A tryptophan on a helix of the target, a protein adenylyltransferase from Methanobacteriaceae, distinguishes this binding site. Leucine and tyrosine side chains adjoin it, and several acidic residues precede it in the sequence.

Target sequence: MKTCQLNDPEKESLKEKLASKIKTYPEILFCYIHGSFLEGAWFRDVDLAVYLKDDSFKDVFSYEHKVSLELEGLISLPVDLKILNVTPLSFRYQVSKGEVLFSRDEELRTDFLERTWQLYLDLKPIREEYYRELLEE

The starting design is a minibinder of 67 residues that meets the site with two helices: SPEEERLIRLIKRGVRIIRIILRFLKQTPDPEERRAIQRAAQQEVRILLPHMRALRRRLIRRARRRR

Predicted structure:
């Protein structure tokens, strides 16, 4: 399947299935759904981002791949899951504008949001100056 | 009580993050980006409201016992 369309009830049903399954992974503290699935247009996969309890995991790619495949098996649509703990600030900001699918630790989730939005806001003048200088050349 | 303390912490953190998001919105001119930021703030309000209602119910119940 190259691209998909789902109506709002279908999207809600799919989100409920995902949330119920994601709750079964005790290491997942919260999960966002983001990307084109939320934007209402066509989408190719379901973009998920998870924050894990333990930062000592040794193989990010293996975890992301394994869980993505398990979730794809559940919903019969491609899933692209990323671990937020080890992502760049710009990605964390993009994810934080998405929808909260599941959370078992609201204090940690709000701390994550505060750190992400505050830092992204603080760095805005630096990013704008950098791009301005590039365009002047 | 521990539950009231937890609710107060969650409410304070929720209000703080909403203020940060709205401050970001004021500095963002692009209409599509502004809409996304607004949706993020609305989501945090929706998440915050049950905690506020739960705290209010507990405070009312406690006030009735004192009378």

All structures and effects on binding described here, however credible, are computed rather than measured. Each variant carries substitutions in the binder and is made from, and compared with, the current lead, initially the starting design.

The first variant is R13Y/A40L/E44K. In binder helix 1, Arg13 hydrogen-bonds to target Thr110 and the Glu107 backbone and pairs with Asp111; in helix 2, Ala40 rests on target Trp117 and Glu44 pairs with target Arg109. Predicted affinity is far lower. No reliable binding mode emerges, so the cause is uncertain, although losing salt bridges and crowding the tryptophan could both contribute.

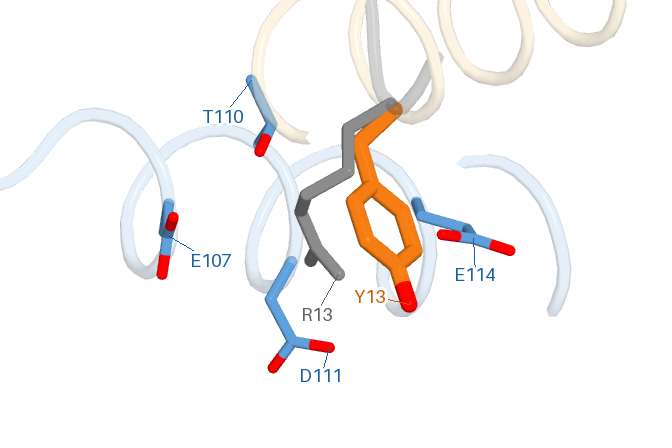
R13Y near target Glu107, Thr110, Asp111 and Glu114, with the old side chain gray, the new one orange and target residues blue. Here and below, any dashes link polar atoms that lie close in one sampled model; the text goes by what most predictions agree on, which may be fewer bonds.

L10R/I20Y/F24N alters helix 1, where Leu10 lies against target Glu106 and Glu107, Ile20 against Trp117, and Phe24 against Tyr93, Trp117, Tyr120 and Leu121. This is a much poorer predicted binder, with no dependable placement. More polar side chains probably spoil the helix's hydrophobic face.

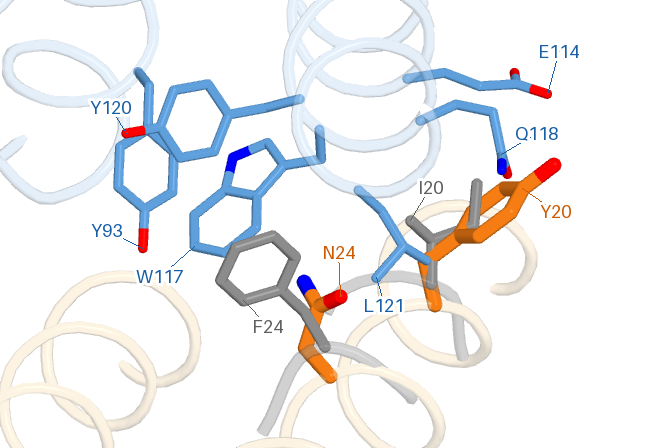
F24N and I20Y beside target Tyr93, Trp117, Tyr120 and Leu121.

In R9H/Q43G, the outgoing Arg9 forms a salt bridge with target Glu107, while Gln43 hydrogen-bonds to the target backbone at Gly98 and Val100. Predicted affinity is lower. Binder His9 still hydrogen-bonds to Glu107, but Gly43 makes no lasting contact and Leu10 loses its packing. Glycine has no side chain to reach the backbone and may also loosen helix 2.

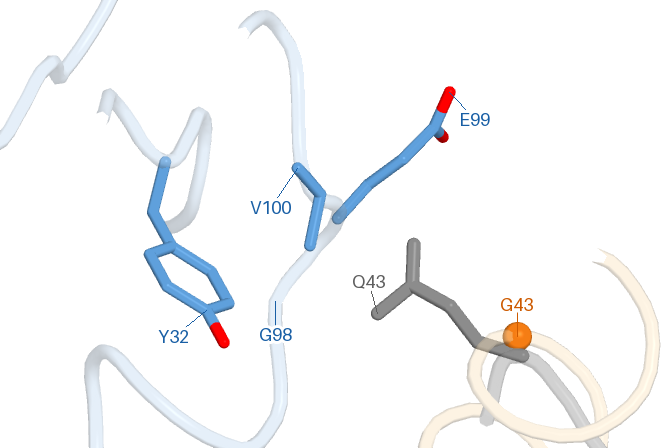
Q43G with target Gly98, Glu99 and Val100.

L10K/Q43M replaces the leucine lying on target Glu106 and Glu107 and the same backbone-binding glutamine. The result is a far poorer predicted binder. Binder Met43 touches target Glu99 and Val100 without hydrogen bonds, Lys10 finds no stable partner, and binder Arg9 and Arg13 lose their salt bridges. The loss of polar contacts on both helices is a likely cause.

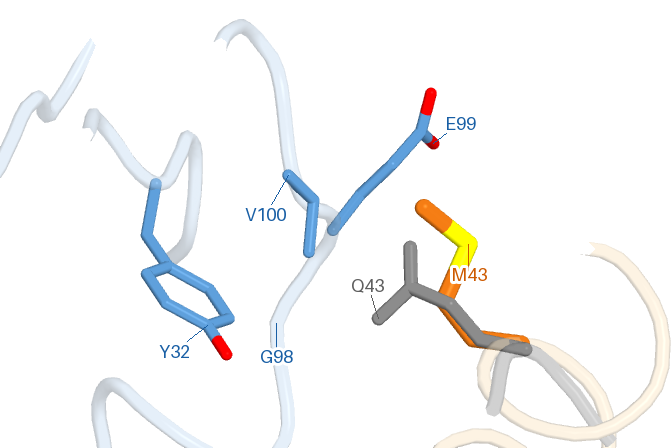
Q43M with target Gly98, Glu99 and Val100.

I20L/Q43R/H51Y changes Ile20, on target Trp117; Gln43, on the target backbone; and His51, a helix 2 residue with no regular partner. Predicted affinity is higher, and this variant becomes the current lead. Leu20 contacts target Trp117 and Gln118, and Tyr51 hydrogen-bonds to target Glu106. Arg43 pairs with target Glu39, touches Leu38 and binds the Lys97 backbone. Elsewhere, binder Arg13 shifts its salt bridge from target Asp111 to Glu114, and binder Glu44 releases target Arg109. Longer donors reaching acidic groups plausibly help, but no substitution is tested alone.

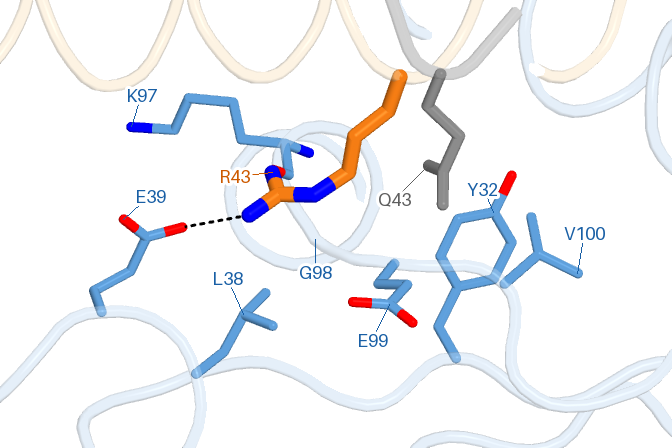
Q43R among target Leu38, Glu39, Lys97, Gly98 and Glu99.

R9Y/R13T/R43Q removes arginines paired with target Glu107, Glu114 and Glu39, respectively. Predicted affinity is about the same, and the current lead stays. Tyr9 lies on target Glu107 and hydrogen-bonds to Asp111, Thr13 touches target Thr110, Gln43 recovers its backbone bonds, and binder Glu44 rejoins target Arg109. These contacts may offset the lost salt bridges.

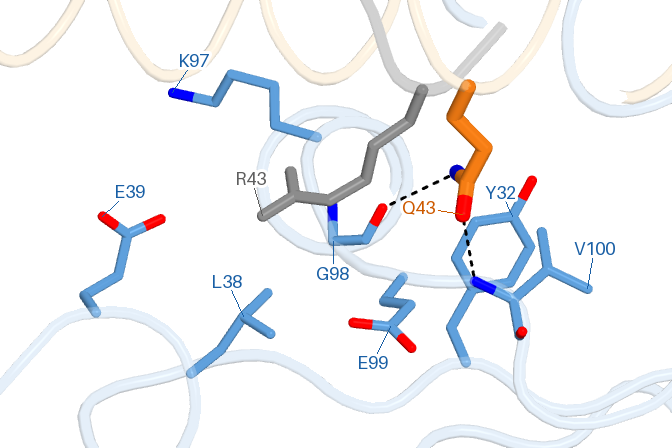
R43Q with target Glu39 and Lys97 through Val100.

F24V/I47D exchanges Phe24, in the hydrophobic patch around target Trp117, and Ile47 of helix 2, which grazes target Val100, Glu106 and Arg109. The variant is a better predicted binder and takes over as the current lead. Val24 keeps target Trp117, Tyr120 and Leu121 but not Tyr93, while Asp47 remains marginal. Binder Ala40 regains contact with Trp117, and Arg43 adds a bond to the target Gly98 backbone. The smaller valine may let the helices settle closer, though either substitution could be responsible.

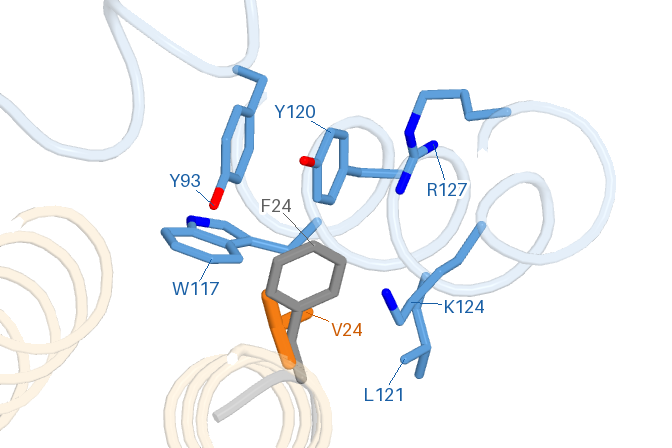
F24V beside target Tyr93, Trp117, Tyr120 and Leu121.

K12E/R23Q/E44M involves Lys12, off the interface; Arg23, which leans on target Leu121 from helix 1; and Glu44, now just brushing target Leu113. Predicted affinity hardly moves, and the variant is not kept. Gln23 and Met44 reproduce the old contacts, and binder Asp47 pairs with target Arg109 without evident net benefit.

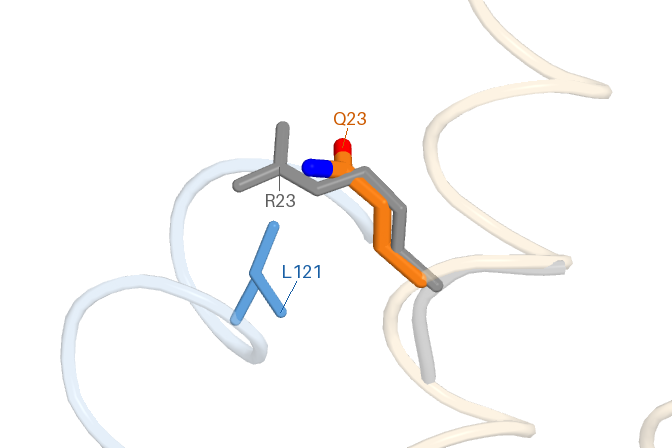
R23Q next to target Leu121.

R64K/R65S changes two arginines at the end of helix 2, neither engaged with the target. The variant is a comparable predicted binder and is set aside. The new side chains are equally unengaged, which probably explains the tolerance.

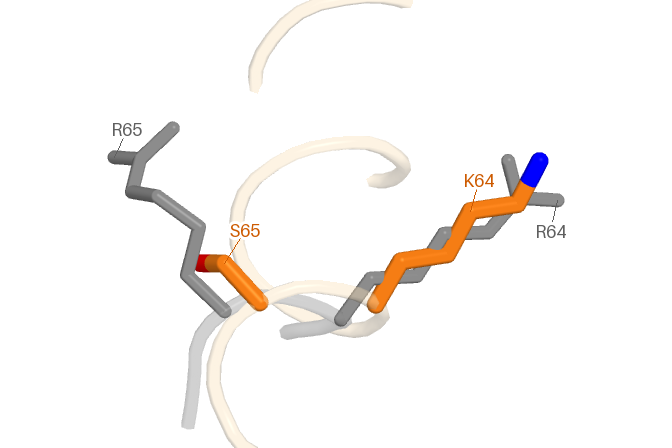
R64K and R65S, with no target residue near enough to draw.

R43Q/M52Q replaces the arginine that holds target Glu39 and the Lys97 and Gly98 backbone, along with the noncontacting Met52 of helix 2. Lower predicted affinity follows. The binder sits differently, with Gln43 disengaged and Gln52 bonded to the backbone of target Tyr120 and Leu121. Since glutamine at 43 is tolerated in an earlier combination, its return may not be the whole explanation.

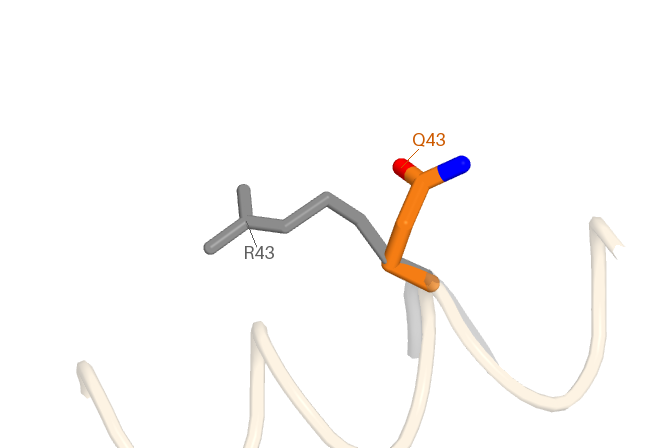
R43Q, with no target residue near enough to draw.

R16M/L20F acts on the middle of helix 1, where Arg16 pairs with target Glu114 and Leu20 meets target Trp117 and Gln118. Predicted affinity is much lower, and the binder cannot be placed with confidence. Methionine cannot keep the salt bridge, and phenylalanine may be too bulky beside the tryptophan, as tyrosine may be in the earlier variant.

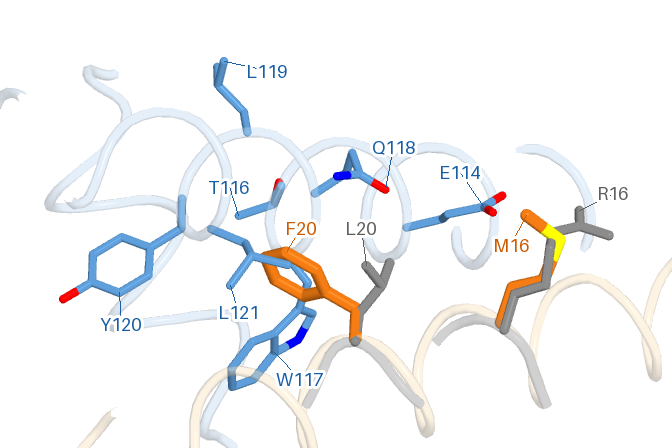
L20F and R16M near target Glu114, Trp117 and Gln118.

In V15K/R23Q/I60A, only Arg23 has a steady target partner, Leu121. The variant proves a far poorer predicted binder. In a rearranged complex, Lys15 binds target Leu121, Ala60 touches target Tyr130 and Gln23 is free. Because R23Q is tolerated elsewhere, suspicion falls on the loss of Val15 or Ile60, which may support the binder's own fold.

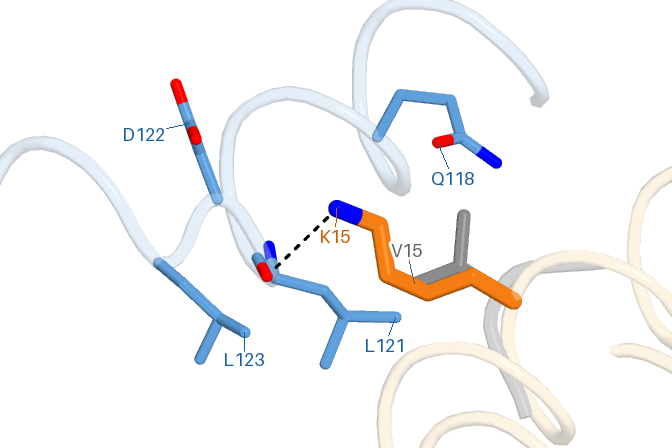
V15K with target Gln118, Leu121, Asp122 and Leu123.

I17T/Q27M alters Ile17, seated on target Thr110, Leu113 and Glu114, and Gln27, farther along helix 1, which contacts target Lys124 and makes a backbone hydrogen bond with it. Predicted affinity is far lower, leaving no trustworthy model of the complex. A small polar threonine probably fills the isoleucine's central seat poorly, though Met27 may contribute.

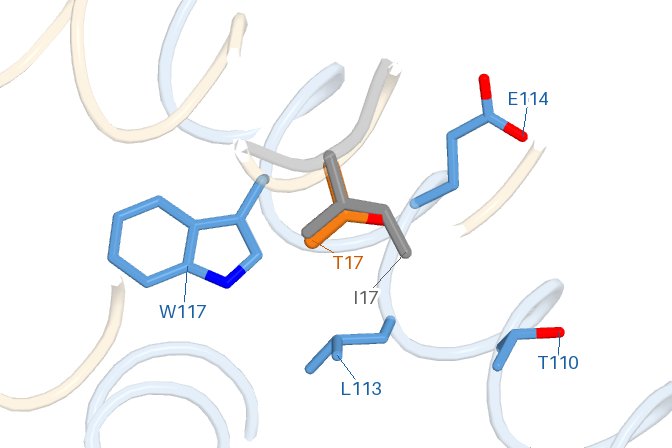
I17T among target Thr110, Leu113, Glu114 and Trp117.

R9E/R13N/R39N substitutes three binder arginines: Arg9 pairs with target Glu107, Arg13 with target Glu107 and Glu114, and Arg39 of helix 2 with target Glu39. A much poorer predicted binder results, with no settled orientation. Unlike the tolerated tyrosine, glutamate at position 9 puts negative charge against an acidic surface, which may compound the lost salt bridges.

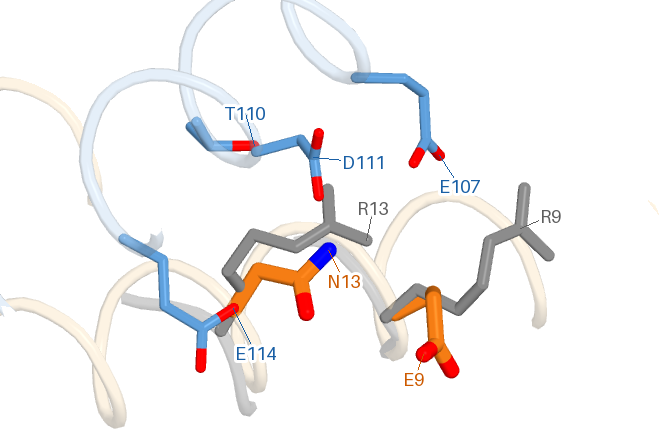
R13N and R9E facing target Glu107, Thr110, Asp111 and Glu114.

R23Q/R58Y changes the arginine on target Leu121 and another outside the interface in helix 2. Predicted affinity is essentially unchanged, so the current lead stands. Gln23 still touches Leu121 and Tyr58 gains no partner, suggesting that neither charge is needed.

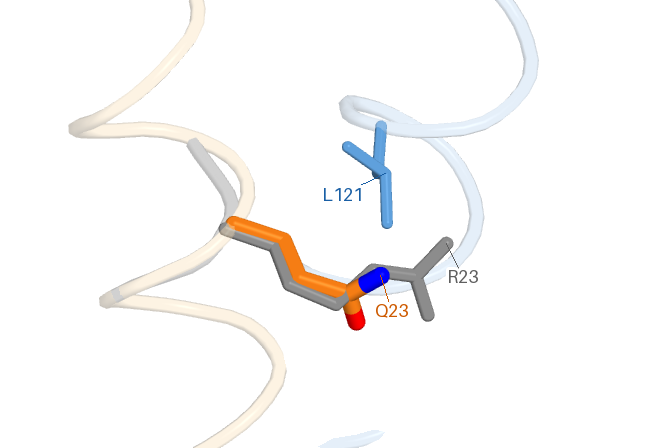
R23Q beside target Leu121.

L10R/R16K/E33V affects Leu10, on target Glu106 and Glu107; Arg16, paired with target Glu114; and Glu33 of helix 2, which bonds to target Tyr93 and Lys97. Here predicted affinity is far lower, and no convincing arrangement is found. Valine cannot make the glutamate's polar contacts. Every variant with a positive charge at position 10 also fares badly, suggesting a preference for leucine, although other substitutions always accompany it.

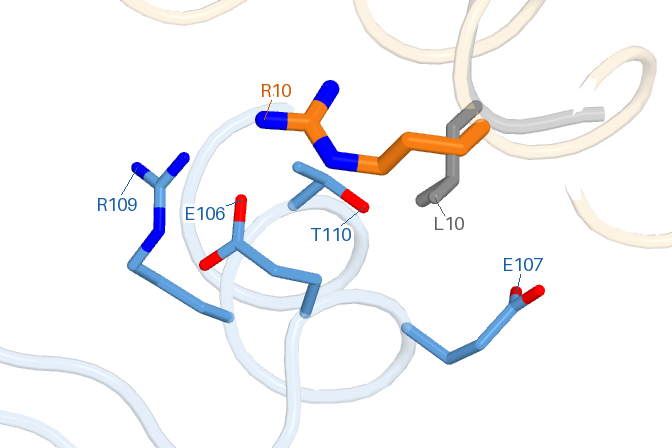
L10R near target Glu106, Glu107, Arg109 and Thr110.

E44M/R66L replaces a glutamate that skims target Leu113 and an unengaged arginine near the binder's C terminus. This is a similar predicted binder and is not carried forward. Met44 stays peripheral. Binder Asp47 gains a salt bridge to target Arg109, perhaps balancing hydrogen bonds lost with target Lys124 and Gly98.

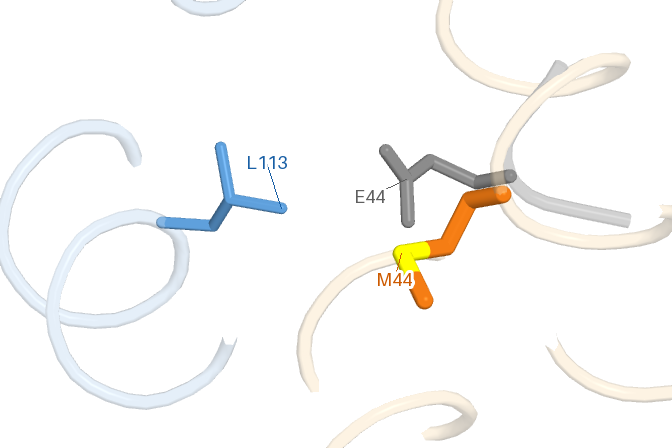
E44M beside target Leu113.

R23Q/R57E/R62H removes the arginine on target Leu121 and two without partners in helix 2. Predicted affinity again holds level, and the current lead is retained. Gln23 maintains the contact and the other two remain free, so these charges appear dispensable. Binder Gln27 loses its backbone bond with target Lys124 at little apparent cost.

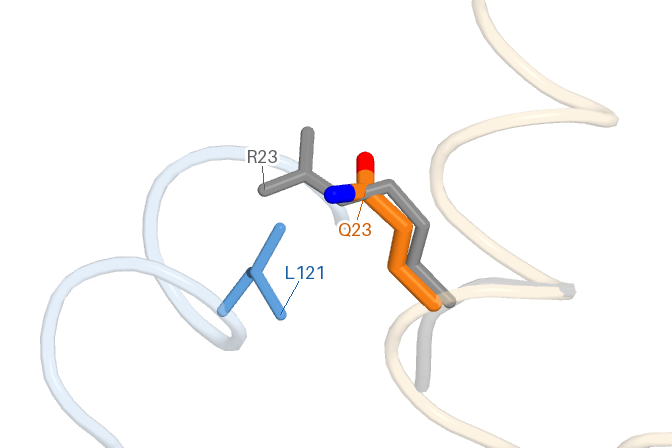
R23Q and target Leu121.

I17A/R43V changes Ile17, on target Thr110, Leu113 and Glu114, and Arg43, bound to target Glu39 and the Lys97 and Gly98 backbone. The variant is a much poorer predicted binder whose position on the target is unresolved. Shortening both side chains probably removes an anchor from each helix.

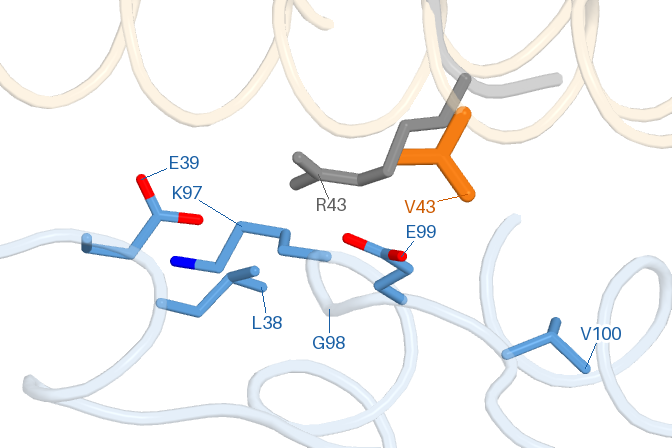
R43V with target Glu39, Lys97, Gly98 and Glu99.

The best design overall combines I20L/Q43R/H51Y with F24V/I47D. Its predicted affinity is far higher than that of the starting design, and its interface is modelled with confidence.

Final sequence: SPEEERLIRLIKRGVRIIRLILRVLKQTPDPEERRAIQRAAQREVRDLLPYMRALRRRLIRRARRRR

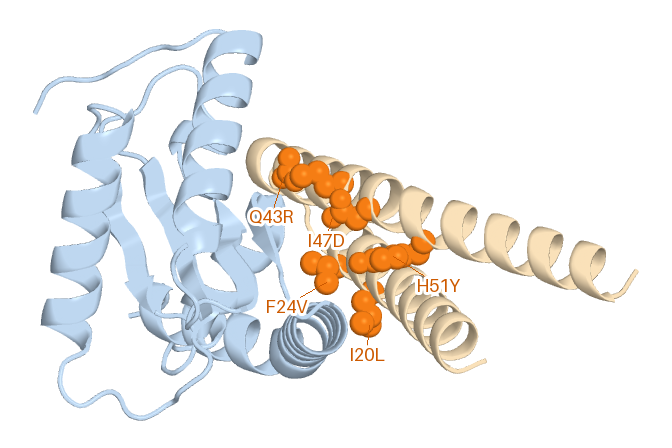
The final complex, with the target pale blue, the binder pale orange and side chains that differ from the start as orange spheres.

Against this target, the predictions favor a stripe of aliphatic side chains bordered by polar contacts. Binder Leu20, Ile21, Val24, Ile37 and Ala40 surround target Trp117, while binder Ile17 and Leu10 extend the stripe past target Leu113 toward Glu106. Arginines suit the acidic border, with binder positions 9, 13 and 16 facing target Glu107 and Glu114, and positions 39 and 43 facing target Glu39, although a set of neutral polar residues at 9, 13 and 43 does about as well. Position 43 appears to need a long donor that reaches the target backbone. Binder Glu33, against target Tyr93 and Lys97, and Tyr51, against target Glu106, add further hydrogen bonds.

Binder positions 23 and 44 and the arginines tested near the C terminus show some latitude. The predictions disfavor variants with positive charge at 10 or 44, negative charge at 9, small residues at 17, aromatic rings at 20, asparagine at 24, glycine or nonpolar residues at 43, or loss of Arg16. They also counsel care with hydrophobic residues outside the interface. Because every variant combines substitutions, each of these preferences remains an inference.